The target is ribosome-binding factor A from Nevskiaceae.

Target sequence: MKEFPRKLRINTQLQRELSELIVSHLTDPRLEGVSITTVDVAGDLRNATIRVSSLGSDAELAQAVTALHGAVPLLRKALGARLRMRYTPQLHFRADTQIRQADRLTQLIRDAVQSDKKHSPDPDAEPDQD

Starting binder: PTLAERRFNIYVNAGKELIREEPISEEERREYEELLVEVSAEEAADVIEELNEAEAAGASESVIARLLRELEMRVKNVTLLILHHIKQRLAQ

The predicted pose of the binder on its target:
Amino acid sequence: MKEFPRKLRINTQLQRELSELIVSHLTDPRLEGVSITTVDVAGDLRNATIRVSSLGSDAELAQAVTALHGAVPLLRKALGARLRMRYTPQLHFRADTQIRQADRLTQLIRDAVQSDKKHSPDPDAEPDQD
Amino acid sequence: PTLAERRFNIYVNAGKELIREEPISEEERREYEELLVEVSAEEAADVIEELNEAEAAGASESVIARLLRELEMRVKNVTLLILHHIKQRLAQ
Repeated sequence: MKEFPRKLRINTQLQRELSELIVSHLTDPRLEGVSITTVDVAGDLRNATIRVSSLGSDAELAQAVTALHGAVPLLRKALGARLRMRYTPQLHFRADTQIRQADRLTQLIRDAVQSDKKHSPDPDAEPDQD
Repeated sequence: PTLAERRFNIYVNAGKELIREEPISEEERREYEELLVEVSAEEAADVIEELNEAEAAGASESVIARLLRELEMRVKNVTLLILHHIKQRLAQ
């Protein structure tokens, strides 16, 4: 348990930084609608597995993973400038074709926000903004 | 409570519901829920402050909606990372 809180914080930081870099540094149209679902850094901090999903088909997601794989050198360089870690981990992008918990979490949130809607109606019309 | 605080609590409570569904001990469940709250608060602190400032300044509905989407994403991401870890541990 004690190693997990630190690993969780590292994974959370990596996910946020990578999500921002993908939006800000990559213009490949195959990446439209792509989001990171999980990050899992190895215990030695030298490798990270990055799972991604998209709204499109599995074939479109595979093309997105290919685009991300080609962008790893650029992403690692930009990531190194943002992190204060000794090592910038190697990035291994993988498709996440089984995102049932993410879908359930989104639905639970929408139901809970809707029950609160009379105080704060939100015109958020962009689903799957993960 | 502020809008940001109400939404933060909604997002965290949804994550707790999914953690409670996992076949883990009561002690482990409590520890993961505490981590969810703590790490989500750390991760969302700047967005919560920005939301409070934007609301006080009378920012447009589109600015508020954008910040709310960002807050939701940050808390959801922490939840999904915890659930992924639980799944991996249970698979060992």

All structures and effects described here come from a prediction model, and real binding may differ.

The first mutant changes the binder's Glu21 to Asp, which is predicted to be harmless. The shorter acid still forms the salt bridge with the target's Arg104, so this pairing seems to tolerate either length. The starting design remains the running best.

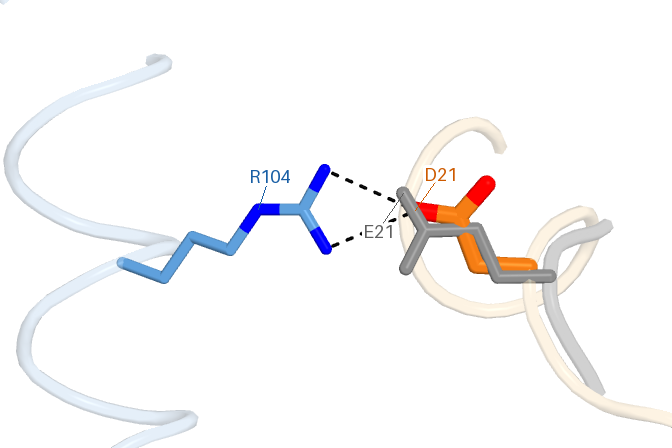
Glu21 to Asp beside the target's Arg104, with the old side chain in gray, the new one in orange and target residues in blue. In every panel, a dashed line is a polar contact in that particular model; only those that persist from model to model count as bonds in the text.

With Leu80 to Phe, in the binder's third helix, the modelled interaction gets stronger. The ring rests on the target's Ala102 and Leu105, as the leucine did, and binder Glu17 gains a contact with target Leu108. A larger hydrophobic group may cover this patch more fully, though the unchanged partners offer little explanation. Phe80 is carried forward.

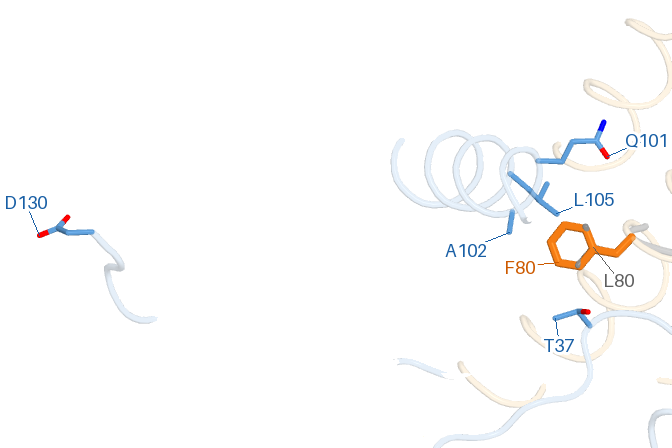
Leu80 to Phe near the target's Thr37, Gln101, Ala102 and Leu105.

The next mutant combines Leu35 to Val, Asn77 to Tyr and Lys87 to Tyr, and is predicted to bind far more weakly. The model cannot place it reliably on the target. In the running best, Leu35 lies against the target's Phe4, Pro5 and Leu8, Asn77 hydrogen-bonds to target Gln15, and Lys87 only grazes target Gln101. Shortening the leucine or replacing the amide with a bulky ring could each be costly, but their effects cannot be separated.

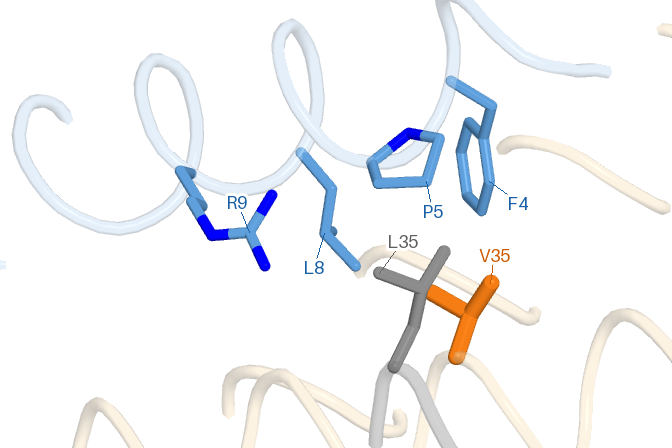
Leu35 to Val with the target's Phe4, Pro5, Leu8 and Arg9.

Val78 to Gln, in the third helix, is predicted to be very harmful. The valine touches the target's Leu8, and without it no dependable binding arrangement emerges. A longer, polar side chain probably fits poorly into this hydrophobic spot.

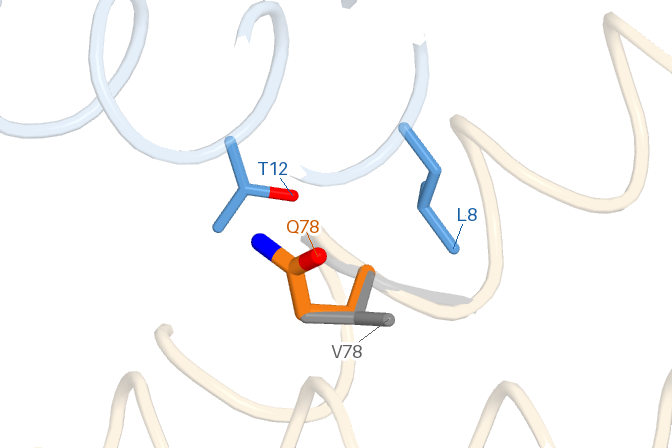
Val78 to Gln, overlaid on the earlier design's pose, near the target's Leu8 and Thr12.

Changing Glu72 to Gln leaves the modelled interaction about the same. Both side chains lean on the target's Ile109, a nonpolar contact that presumably has no use for the charge. The running best keeps Glu72.

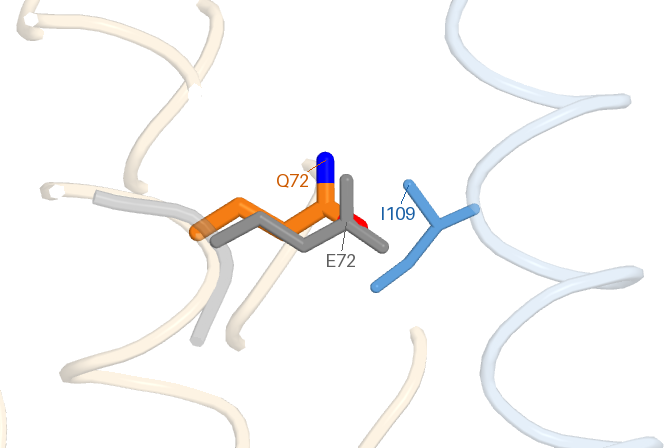
Glu72 to Gln next to the target's Ile109.

Gln88 to Glu is predicted to be harmless. Near the end of the third helix, the glutamine hydrogen-bonds to Asp40 on a target strand, whereas the glutamate puts one negative charge beside another. That exchange looks unfavorable, so the bond may contribute little. The substitution is not kept.

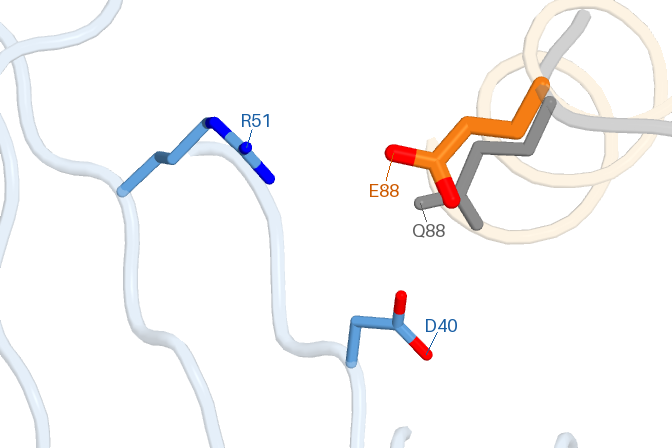
Gln88 to Glu with the target's Asp40 and Arg51.

When Glu42 in the second helix changes to Arg, the modelled interaction gets much weaker. The glutamate forms a salt bridge with the target's Arg9, and the mutant's position on the target is uncertain. Reversing the charge likely turns that attraction into repulsion.

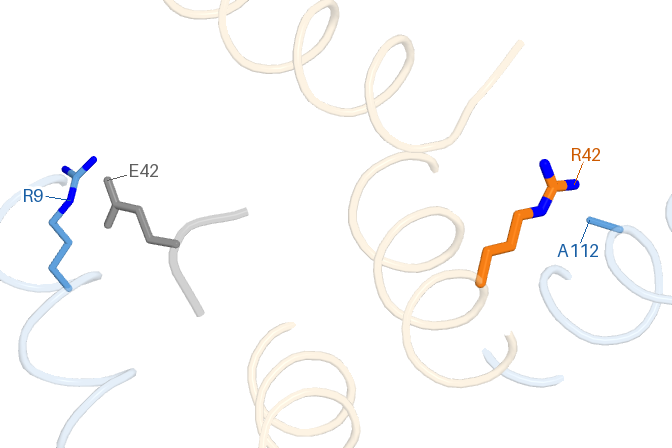
Glu42 to Arg, overlaid on the earlier design's pose, with the target's Arg9 and Ala112.

Together, Tyr32 to Phe, Glu38 to Phe and Arg74 to Glu are predicted to be very harmful, leaving no trustworthy model of the complex. Beforehand, Tyr32 touches the target's Phe4, Glu38 pairs with target Arg9, and Arg74 sits near the like-charged target Arg16. Losing an acid beside Arg9 is a plausible cause, echoing the Glu42 result, but none of these substitutions is tested alone.

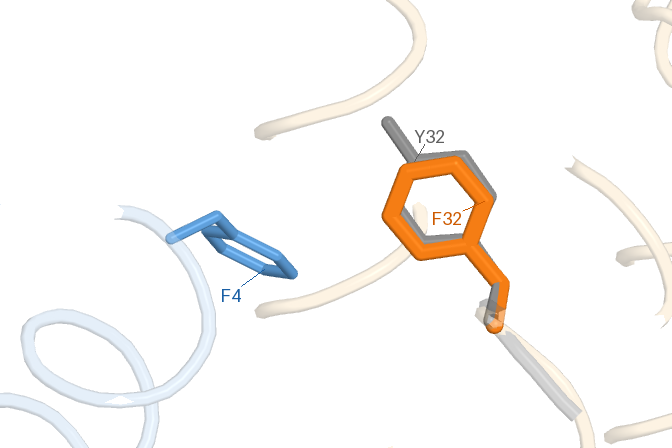
Tyr32 to Phe, overlaid on the earlier design's pose, beside the target's Phe4.

The mutant carrying only Leu35 to Phe is predicted to bind much more weakly. Leucine nestles against the target's Phe4, Pro5 and Leu8, while the phenylalanine version finds no convincing placement. Both residues are hydrophobic, so shape probably matters here, with the rigid ring too large for the space. The earlier valine result is consistent with a close fit, although other substitutions accompany it.

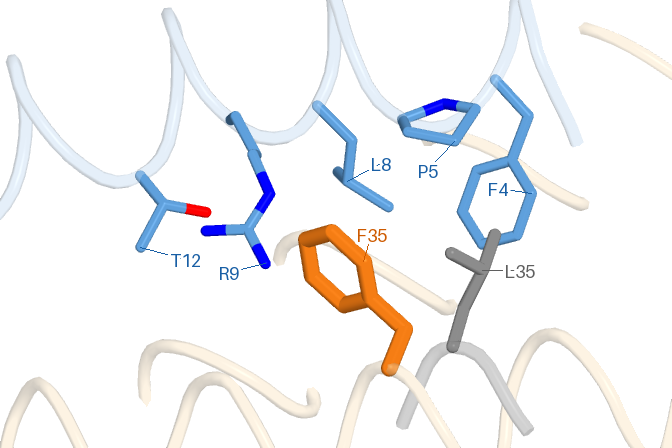
Leu35 to Phe among the target's Phe4, Pro5, Leu8, Arg9 and Thr12.

Asn77 to Ser, Thr79 to Leu and Ile82 to Ala, all in the third helix, make the modelled interaction far weaker. The original residues meet the target's Gln15, Leu105 and the Phe4 and Leu8 patch, respectively, and the new complex is too uncertain to read. Serine may fall short of Gln15, and alanine would remove much of a hydrophobic contact. Which substitution does the damage is unresolved.

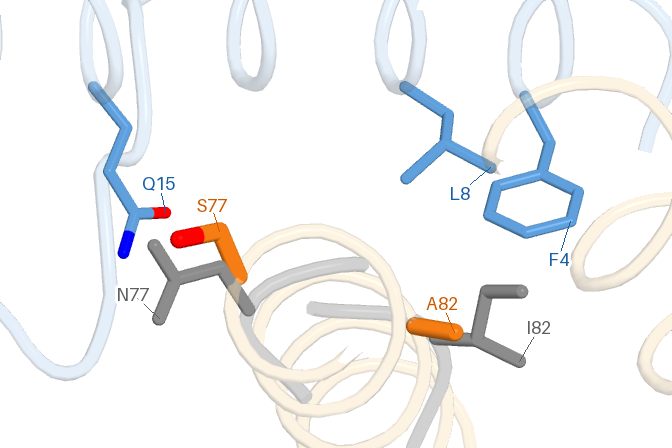
Ile82 to Ala and Asn77 to Ser with the target's Phe4, Leu8 and Gln15.

A mutant with Glu72 to Gln, Thr79 to Ile and Leu81 to Asn is predicted to bind more tightly. Gln72 stays on the target's Ile109, and Ile79 offers target Leu105 a more hydrophobic partner than threonine. Leu81 lies across the target's Leu8, Asn11, Thr12, Thr38 and Val39. Asn81 touches less of that surface, keeping Leu8 and Asn11, but hydrogen-bonds to Asn11 and the backbone of Val39, which may suit a partly polar site. Elsewhere, binder Ala14 and Val78 gain contacts with target Leu108 and Thr12, while binder Lys76 loses its hold on target Thr106 and Ile109.

Since Gln72 alone makes no difference, the predicted gain probably comes from position 79, position 81 or both. This mutant becomes the running best, with all three substitutions.

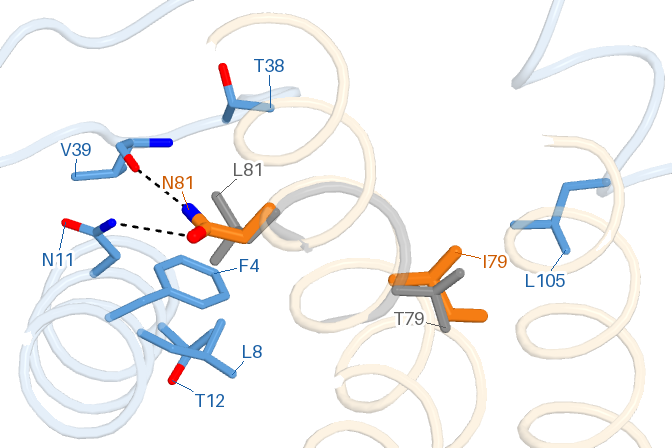
Leu81 to Asn and Thr79 to Ile with the target's Leu8, Asn11, Thr12, Thr38, Val39 and Leu105.

Ala44 to Gly is predicted to be harmless. Neither residue makes lasting contact with the target, and the second helix apparently tolerates glycine's flexibility here. Ala44 stays.

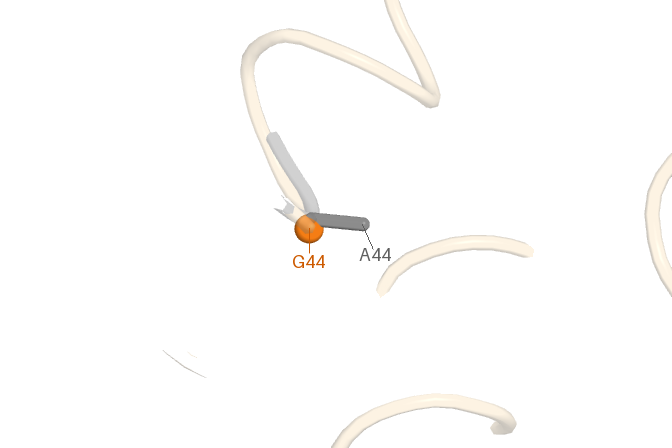
Ala44 to Gly, with no target residue close enough to be drawn.

The modelled interaction is essentially unchanged by Glu21 to Arg. The salt bridge with the target's Arg104 gives way to neighboring positive charges, and binder Glu22 loses a hydrogen bond to target Gln101. With Glu, Asp and Arg all tolerated, this bridge appears dispensable, unlike the one at position 42. The running best is unchanged.

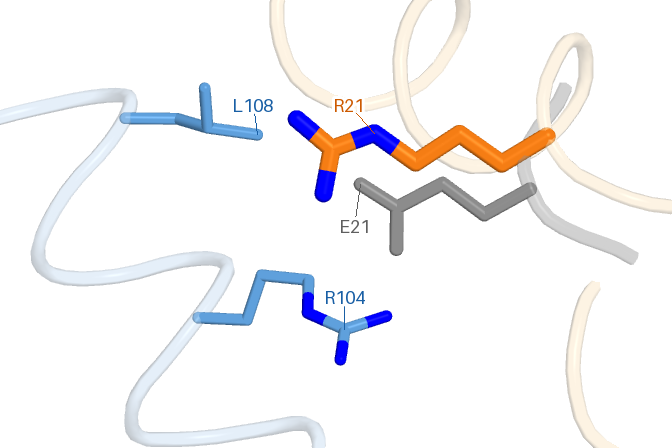
Glu21 to Arg near the target's Arg104 and Leu108.

Arg74 to Trp, in the third helix, is predicted to weaken binding greatly. The arginine lies against the target's Arg16 despite their shared charge, and tryptophan keeps that contact without the repulsion. However, binder Val78 loses touch with target Thr12, and binder His84 with target Thr38. The bulky ring may push the helix out of its preferred position.

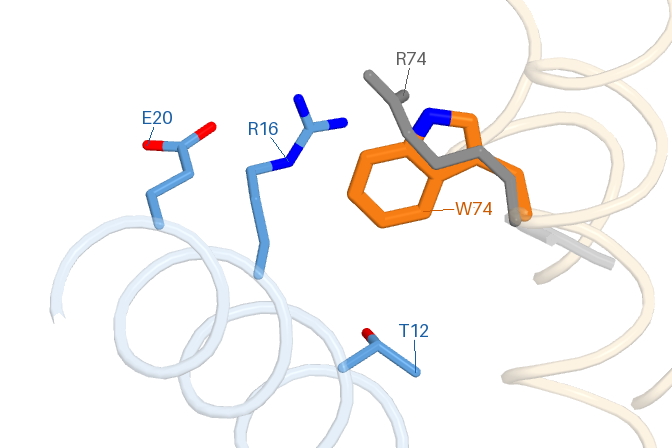
Arg74 to Trp with the target's Thr12, Arg16 and Glu20.

At the same position, Arg74 to His is predicted to be harmless. Histidine also touches the target's Arg16, and the Val78 and His84 contacts survive. Both rings remove the like-charge pairing, as well as one between binder Glu70 and target Glu20, yet neither helps. Size therefore seems the likelier constraint, and Arg74 is retained.

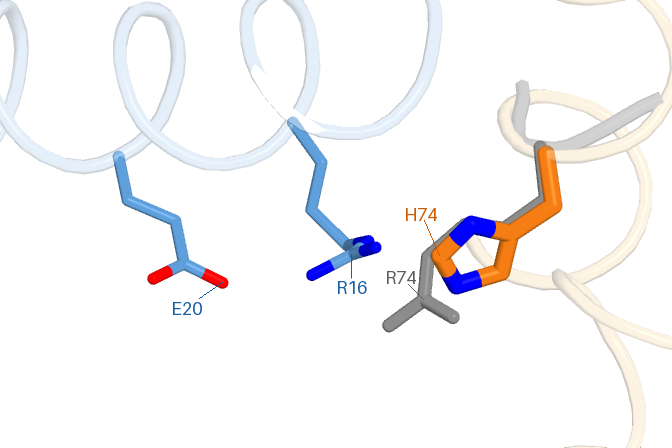
Arg74 to His beside the target's Arg16 and Glu20.

Returning Phe80 to Leu makes the modelled interaction stronger. Either residue contacts the target's Gln101, Ala102 and Leu105. With leucine, binder Lys76 regains its hydrogen bond to target Thr106 and its contact with Ile109, while binder Ala14 and Glu22 let go of target Leu108 and Gln101. The opposite substitution is predicted to help before Gln72, Ile79 and Asn81 arrive, so the preferred size here may depend on the neighbors. Leu80 joins the running best.

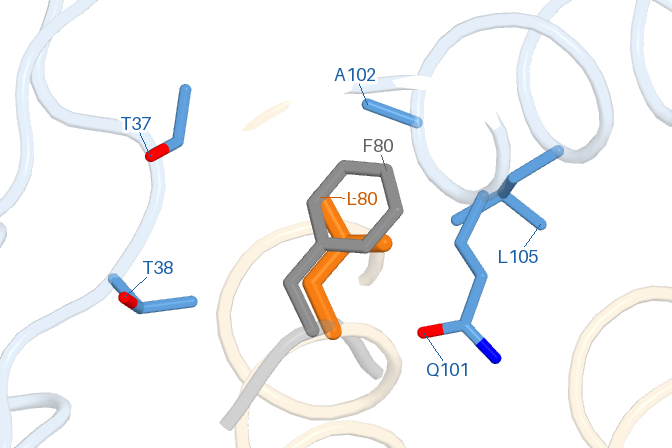
Phe80 to Leu near the target's Thr38, Gln101, Ala102 and Leu105.

With Glu43 to Ala in the second helix, the binder is predicted to bind more weakly. The glutamate hydrogen-bonds to the target's Thr12 and forms a salt bridge with target Arg16, whereas alanine scarcely reaches either. Binder Val78 also loses Thr12, and a new hydrogen bond from binder His84 to target Arg51 apparently does not compensate. Glu43 is kept.

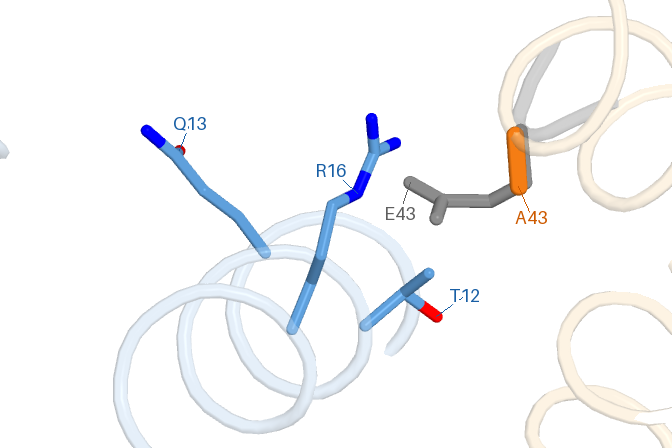
Glu43 to Ala with the target's Thr12, Gln13 and Arg16.

The best design overall differs from the start by Glu72 to Gln, Thr79 to Ile and Leu81 to Asn. It is predicted to bind far more tightly than the starting binder, with a confidently modelled interface.

Final binder: PTLAERRFNIYVNAGKELIREEPISEEERREYEELLVEVSAEEAADVIEELNEAEAAGASESVIARLLRELQMRVKNVILNILHHIKQRLAQ

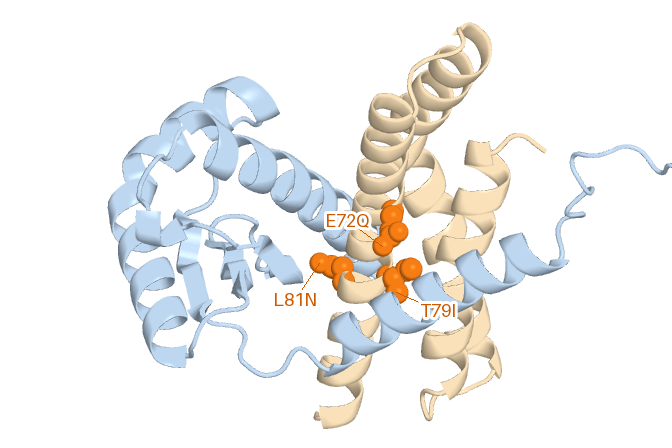
The whole final complex, with the target in pale blue, the binder in pale orange and the side chains that differ from the start as orange spheres.

The predictions favor closely fitting aliphatic side chains around the target's Phe4, Pro5 and Leu8, supplied by binder Leu35, Val78 and, on less direct evidence, Ile82. They also favor acids facing the target's Arg9 and Arg16, most clearly binder Glu42 and Glu43, with Glu38 alongside. Against target Leu105, the preferred design places Ile79 and Leu80, while Asn81 hydrogen-bonds to target Asn11 and the Val39 backbone. The predicted benefit of Ile79 and Asn81 is seen only in combination, and the better size at position 80 varies with context. Binder Asn77 meets target Gln15, and binder Arg7, Ile10, Tyr11 and Leu18 cover the target helix around Leu105 to Val113, though none of these is tested alone.

Binder positions 21, 44, 72 and 88 tolerate the substitutions tried. The predictions argue against phenylalanine at 35, tryptophan at 74, polar glutamine at 78, a positive charge at 42 and trimming away the acid at 43.